# Editing a minibinder against an Acinetobacter methyltransferase domain-containing protein

The target is a methyltransferase domain-containing protein from Acinetobacter.

Target sequence: MSQIFAELTQDQPHRPILEFALQYVDSSLPRVVIDCGCGAGNEAAFLLKHDYLVYAFDPSEAAQLACQHRFKNHPKFFFSNHIFEDYSYPSASIIVALFSLFFCAPSQIDHVFAKMKHALPQGGILLIQLLGQDDPWLSKQSQTMKGFNRQQIEQLFIEDYEILLNQETRTEHPNAYGKMKFWNFHTLILKKI

Starting binder sequence: MDREMLADLLGMYLYMWFQEFKRKYSELVRRNPGARREFDRVIRRYERFYRRQRRRIRRRFRR

A model of the two together, with the target as the first chain:
């Protein structure tokens, strides 16, 4: 995550989709979360307030500095300056990757999925977003980004996960310059069987 | 990530945040119809915040 993104989002509360996902986590599981691509720590702040241990990672130095300042020496917050491909996933009850998996290398993303799946116990939750096959980012980024359709997502998870949410977004929305951008991506809440 | 992709992401980040927020309060109103006026006030407050954030971000992205 870039320095500008962290600065511009740091005053936002957590994404409400996190609250929806947390209602599915088995209460018997440890209160441990991995926040993948954590940015300025908006989700982590909410999780820490609700007594979760949070393992967070982001490759951005700006995210590292923002989280260090925000959380200081909080005993339940642990930050790593890593990308998805290099992170060592500890055991966790929920893994969160919001707007961050789009940037995982196509050649590595299946390996990253395998690591995430291994880190979750039965009843654990994945809250993730994946880029869709119709997103225009792929016309310029096809070698550095992978798009997914519904069938591919089902094949990835159907044997070992219950799909609690598979929401496909298809919409035009102005970007920060005011230029219209068509978006295609999936928001997923998945429970390990 | 180039600057246009960052601009795309910031726009969608705010949009999704607000849509998810509205969904949360829709569900609360459904369960508590008598509290609709209070929930509508909360939605309007966050809509003003969302518009303010969009304006702030646009200014920083001006050429």
């Amino acid at each position: 995550m870039s320095q500008i993104f962290a600065e511009l989002t740091q005053d936002q509360p957590h994404r409400p989709i996190l609250e929806f996902a947390l209602q599915y986590v088995d209460s018997s599981l440890p209160r441990v979360v991995i926040d993948c691509g954590c940015g300025a720590g908006n989700e982590a702040a909410f999780l820490l307030k609700h007594d979760y241990l949070v393992y967070a990672f982001d490759p951005s130095e700006a995210a590292q500095l923002a989280c260090q300042h925000r959380f200081k020496n909080h005993p339940k917050f642990f930050f790593s300056n890593h990308i998805f491909e290099d992170y060592s996933y500890p055991s966790a009850s929920i893994i969160v990757a919001l707007f961050s998996l789009f940037f995982c290398a196509p050649s590595q993303i299946d390996h990253v999925f395998a690591k995430m799946k291994h880190a979750l116990p039965q009843g654990g939750i994945l809250l993730i977003q994946l880029l869709g096959q119709d997103d225009p980012w792929l016309s310029k980024q096809s070698q550095t980004m992978k798009g997914f359709n519904r069938q591919q997502i089902e094949q990835l998870f159907i044997e070992d996960y219950e799909i609690l949410l598979n929401q496909e977004t298809r919409t035009e929305h102005p970007n920060a310059y005011g230029k219209m951008k068509f978006w295609n991506f999936h928001t997923l809440i998945l429970k390990k069987i | 990530m180039d600057r246009e992709m960052l601009a795309d992401l910031l726009g969608m980040y705010l949009y999704m945040w607000f849509q998810e927020f509205k969904r949360k309060y829709s569900e609360l109103v459904r369960r508590n119809p008598g509290a609709r006026r209070e929930f509508d006030r909360v939605i309007r407050r966050y809509e003003r915040f969302y518009r303010r954030q969009r304006r702030r971000i646009r200014r920083r992205f001006r050429r």

Every structure here is a model, and every binding outcome is a prediction drawn from modelling, not a measurement.

## The second helix and the target's Y177

What happens when the binder's second helix takes D40->R and F61->M together? The calculation favors the pair, and this design becomes the incumbent. Position 40 makes no steady target contact before or after. F61 lies against the target's I4, L8, A176 and Y177, while methionine keeps only L8 and Y177. The contacts do not explain the gain, and neither edit can take the credit alone.

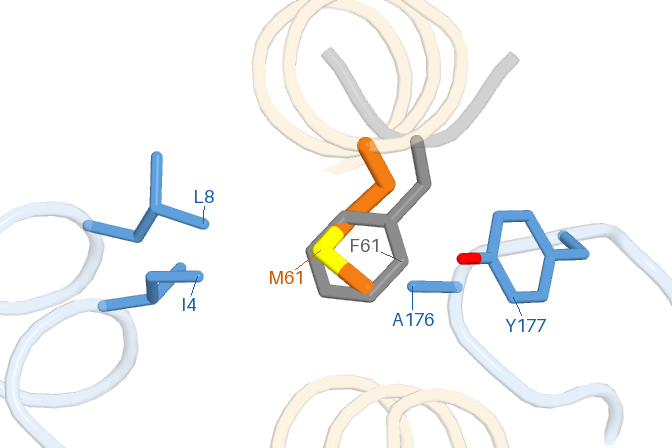
F61->M beside the target's I4, L8, A176 and Y177, with the old side chain gray, the new one orange and target residues blue. Throughout, dashed lines are the polar contacts of just the one model drawn; the text counts only contacts that most of the models share.

How does D8->I, in the binder's first helix, compare? It scores far below the incumbent. Isoleucine still meets the target's W137, N175, K181 and W183, but cannot make the aspartate's hydrogen bonds to W137 and N175. The site appears to need a hydrogen-bond acceptor as well as packing.

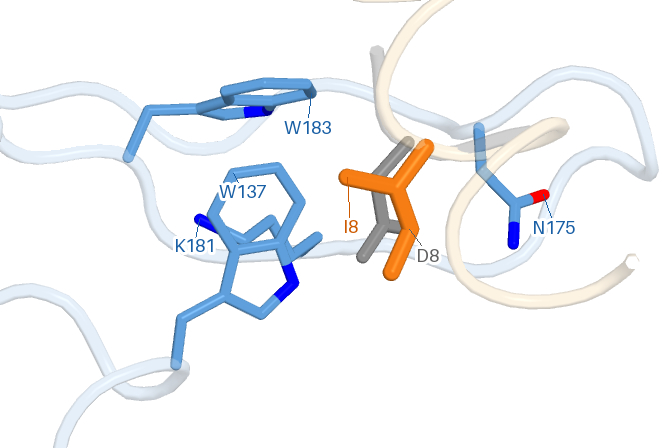
D8->I with the target's W137, N175, K181 and W183.

And M61->K, back on the binder's second helix? The modelled interaction gets much weaker. Lysine stays against the target's Y177 but leaves L8, and the binder's R56 loses its hydrogen bond to that leucine's backbone. Although similar to methionine in length, lysine has a charged tip that probably suits this nonpolar patch poorly.

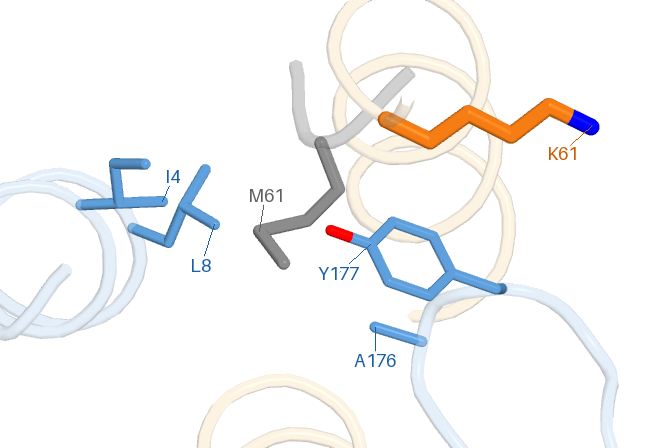
M61->K with the target's I4, L8, A176 and Y177.

What if the binder receives L10->M in its first helix and R62->F near its end? The combination is strongly disfavored by the calculation. L10 rests on the target's F5 and L8, whereas methionine finds no steady partner. Phenylalanine still touches the target's Y177 but lacks the arginine's hydrogen bond to its backbone. Either loss could matter.

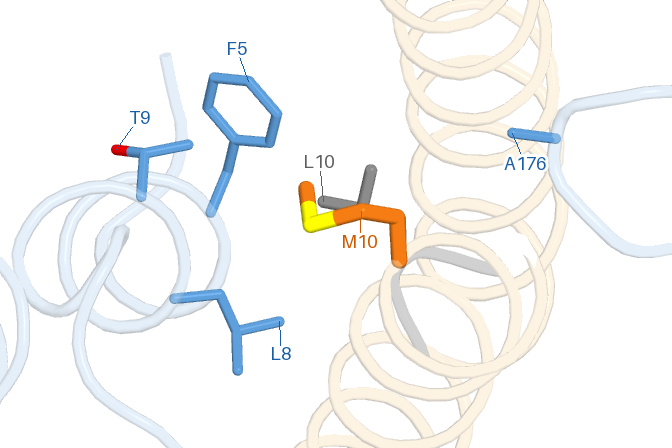
L10->M with the target's F5, L8, T9 and A176.

## The first helix along the target's strands

What does A7->L do in the binder's first helix? It underperforms in silico. Alanine nestles against the target's N175, A176 and Y177, close enough for a backbone-to-backbone hydrogen bond with A176. Leucine loses A176 entirely, and the binder's D8 loses its hold on the target's W137. The added bulk likely props the chains apart.

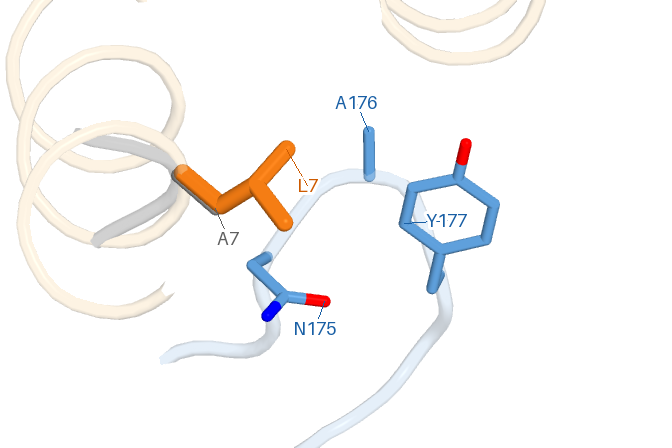
A7->L with the target's N175, A176 and Y177.

Further along that helix, how does the binder fare with M12->L? This edit is computed to be unfavorable. Methionine fits among the target's F99, H173, W183 and F185, and leucine keeps all but H173. Both are hydrophobic, so the difference may lie in the reach of methionine's flexible, unbranched chain.

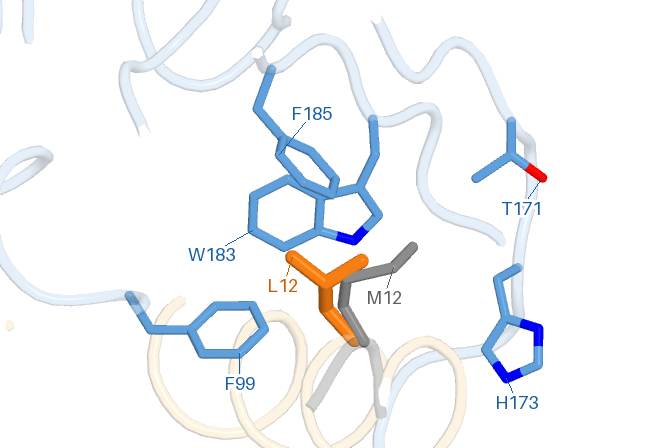
M12->L with the target's F99, T171, H173, W183 and F185.

## Around the target's F20

Does E27->T, late in the binder's first helix, change anything? It scores about level with the incumbent, which stays. Glutamate leans on the target's F20, while the shorter threonine has no steady contact. That peripheral touch seems to contribute little.

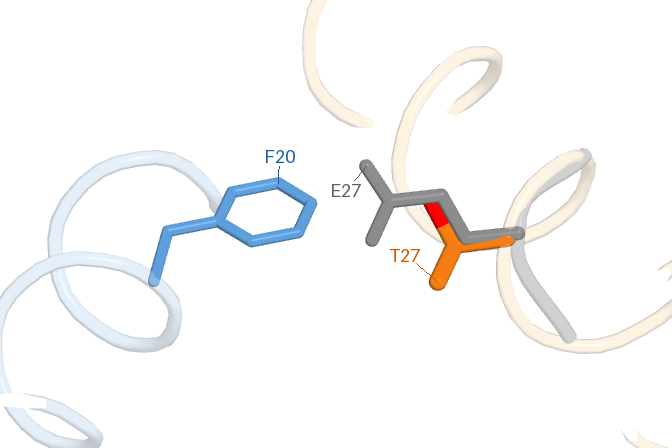
E27->T with the target's F20.

What about K24->R, a turn earlier in the binder? The calculation disfavors it. Arginine preserves the salt bridge to the target's E19, but packing on the target's F20 disappears, both here and at the binder's R23. Keeping the charge is not enough, perhaps because arginine's broad end sits differently beside the ring.

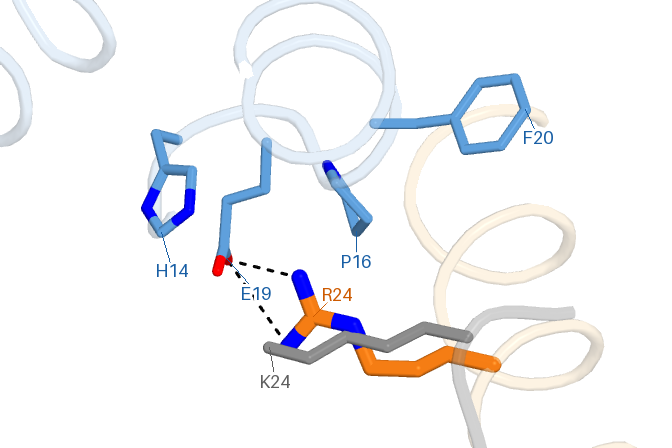
K24->R with the target's H14, P16, E19 and F20.

## The start of the first helix

Where does R3->L leave the binder? It scores below the incumbent. Arginine hydrogen-bonds to the target's Y177, while leucine only grazes that residue and the target's I4. A long polar side chain seems better able to engage this tyrosine.

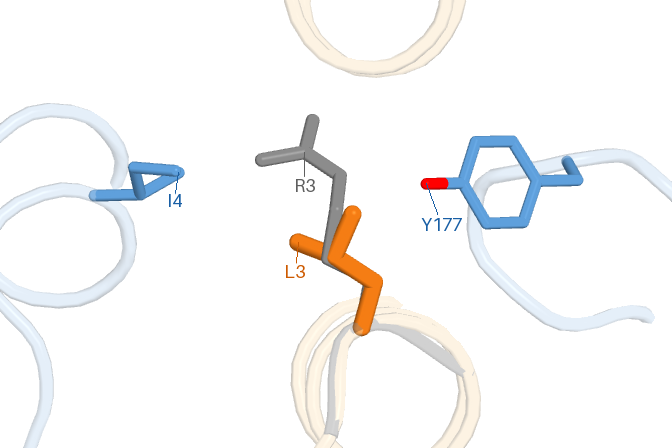
R3->L with the target's I4 and Y177.

How do the neighboring binder edits M5->W and L6->G work out together? The design underperforms by a wide margin in silico. Tryptophan keeps methionine's contacts with the target's W137 and M145 but drops Q141. Glycine gives up leucine's packing on the target's I4 and F5, merely brushing the target's M1. Glycine also tends to destabilize helices, making it a plausible culprit, though neither edit is tested alone.

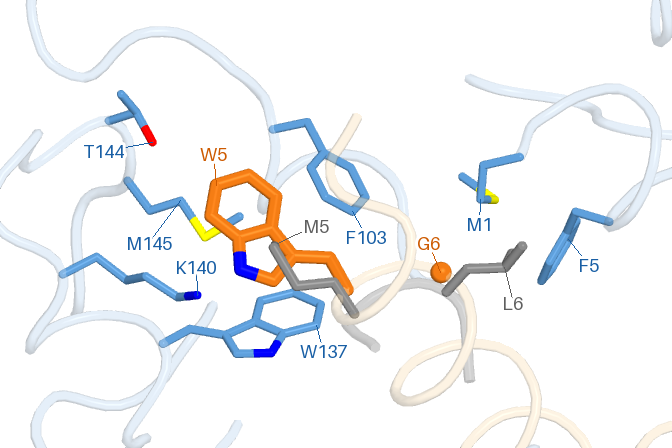
M5->W and L6->G with the target's M1, F5, F103, W137, K140, T144 and M145.

## The target's loop around Q12 and R15

What follows from shortening a side chain in the binder's first helix with E20->D? The modelled interaction weakens. Glutamate forms a salt bridge with the target's R15, accepts a hydrogen bond from the I17 backbone and touches P16 and I17. Aspartate retains only P16. It has the same charge but apparently too little reach.

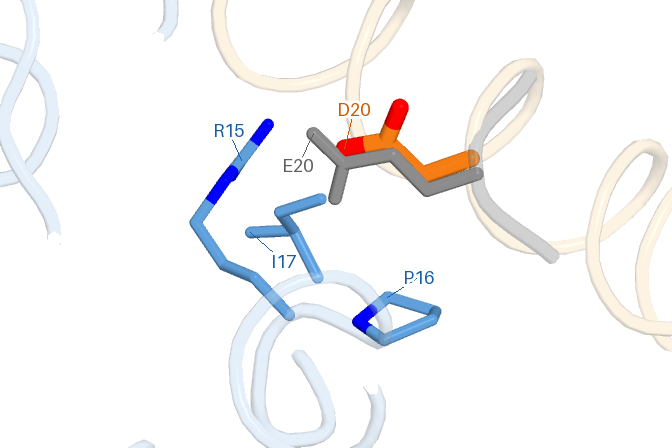
E20->D with the target's R15, P16 and I17.

And Y13->Q, in the middle of the same binder helix? It outperforms the incumbent in silico and takes its place. Tyrosine contacts the target's F5, T9, Q12, R15 and F99 and hydrogen-bonds to N42. Glutamine keeps the packing on F5 and F99 and hydrogen-bonds to Q12 instead. A slimmer polar group may fit this spot more comfortably, despite touching less of the target.

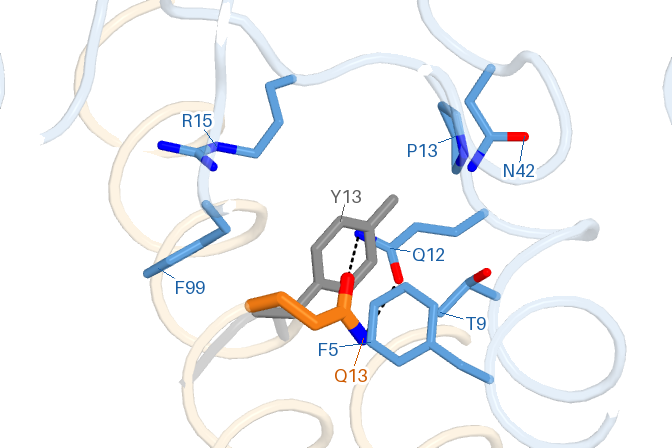
Y13->Q with the target's F5, T9, Q12, P13, R15, N42 and F99.

## The second helix beside the target's E7 and L8

With Q13 carried forward, how does the binder respond to R60->M? The edit is computed to be unfavorable. Both side chains rest on the target's L8, but only arginine forms a salt bridge with its E7. The binder's R56 also loses its hydrogen bond to the E7 backbone. Arginine probably suits this site by combining a nonpolar stem with a positive tip.

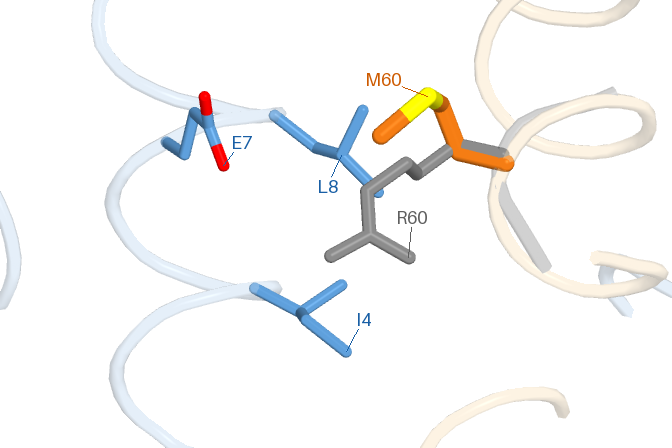
R60->M with the target's I4, E7 and L8.

What does R56->S bring, a turn away on the binder? This design scores below the incumbent. Arginine hydrogen-bonds to the backbone of the target's E7, whereas serine has no lasting contact. The binder's Q13 and Q53 also lose hydrogen bonds, to the target's Q12 and L8 backbone respectively. Serine can donate a hydrogen bond but is likely too short to do so here.

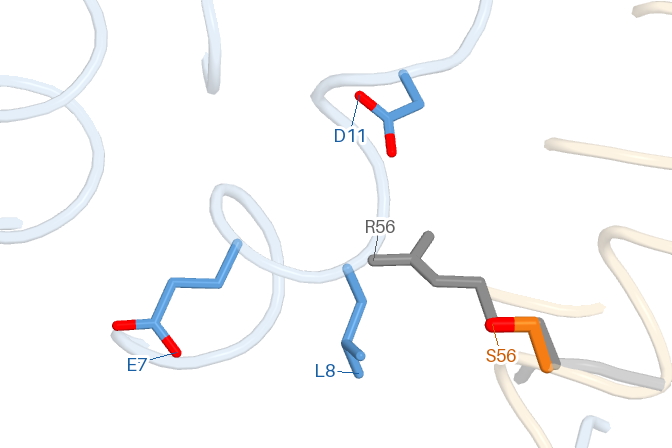
R56->S with the target's E7, L8 and D11.

## The middle of the first helix

How does the binder do with both M12->K and Y15->K? The calculation disfavors the design heavily. In the incumbent, M12 sits among the target's F99, H173, W183 and F185, and Y15 lies against H173. The edited binder cannot be placed reliably, so its contacts are unknown. Burying charge among aromatic rings would be costly, but the effects of the two lysines cannot be separated.

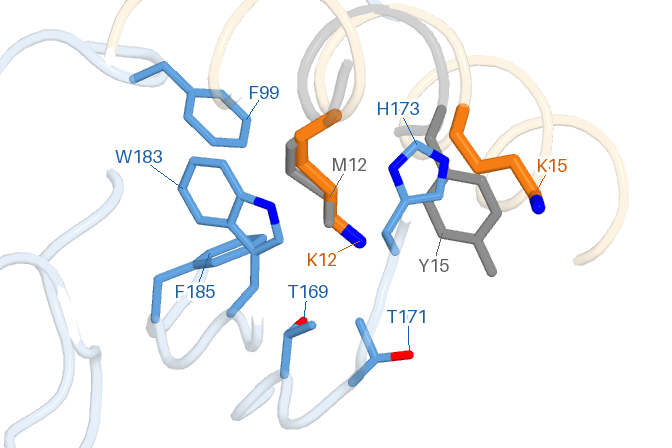
M12->K and Y15->K with the target's F99, T169, T171, H173, W183 and F185.

What comes of F21->V on that binder helix? The modelled interaction gets stronger, and this design becomes the incumbent. Both side chains only skim the target's P16. Elsewhere, the binder's R23 gains a hydrogen bond to the target's Q167, while the binder's W17 loses contact with the target's Q12 and H14 backbone. The contacts offer no clear explanation, and the benefit may be indirect.

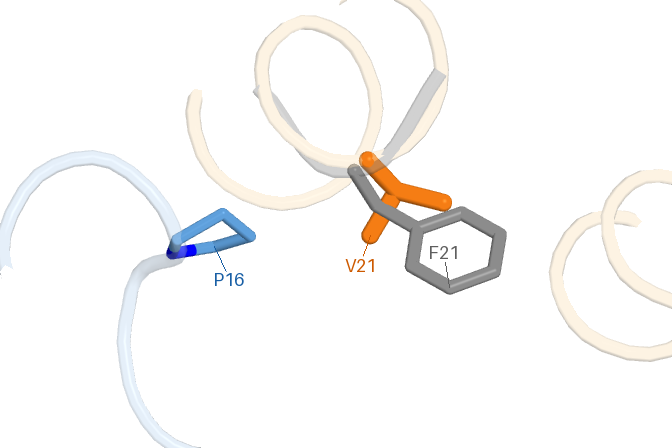
F21->V with the target's P16.

## What this target wants from a binder

The best design carries D40->R, F61->M, Y13->Q and F21->V. It scores far above the starting binder, and its interface is predicted with confidence.

Final binder sequence: MDREMLADLLGMQLYMWFQEVKRKYSELVRRNPGARREFRRVIRRYERFYRRQRRRIRRRMRR

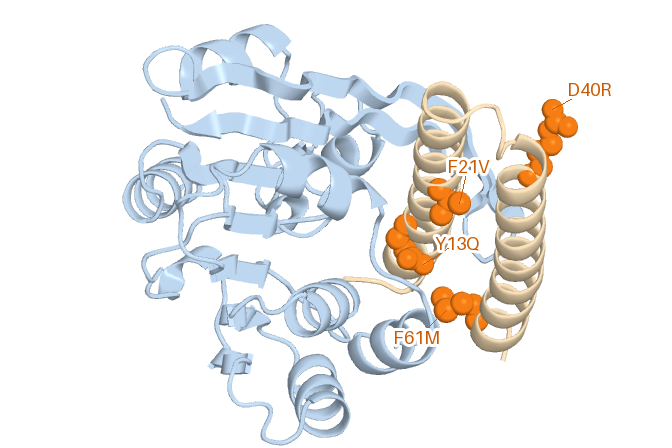
The whole final complex, with the target pale blue, the binder pale orange and side chains that differ from the start as orange spheres.

Along the binder's first helix, the predictions favor a small A7 against the target's A176, a hydrogen-bonding D8 beside its W137 and N175, and a flexible, nonpolar M12 among its aromatic rings. They also favor the binder's L6 and L10 near the target's F5, though the evidence comes only from paired edits. The binder's Q13 and V21 are preferred to the larger aromatics they replace.

Around this core, the calculations favor long charged side chains. The binder's R3 reaches the target's Y177, its E20 the target's R15, and its K24 the target's E19. On the binder's second helix, R56 and R60 engage the target's E7, while a nonpolar M61 covers the target's L8.

The predictions argue against adding bulk at binder position 7, putting lysine at 61 or at 12 and 15 together, shortening 20 or 56, and trading polar contacts at 3, 8 or 60 for hydrophobic side chains. Even conservative swaps at 12, 20 and 24 weaken the modelled interaction, so shape and reach appear to matter alongside chemical class.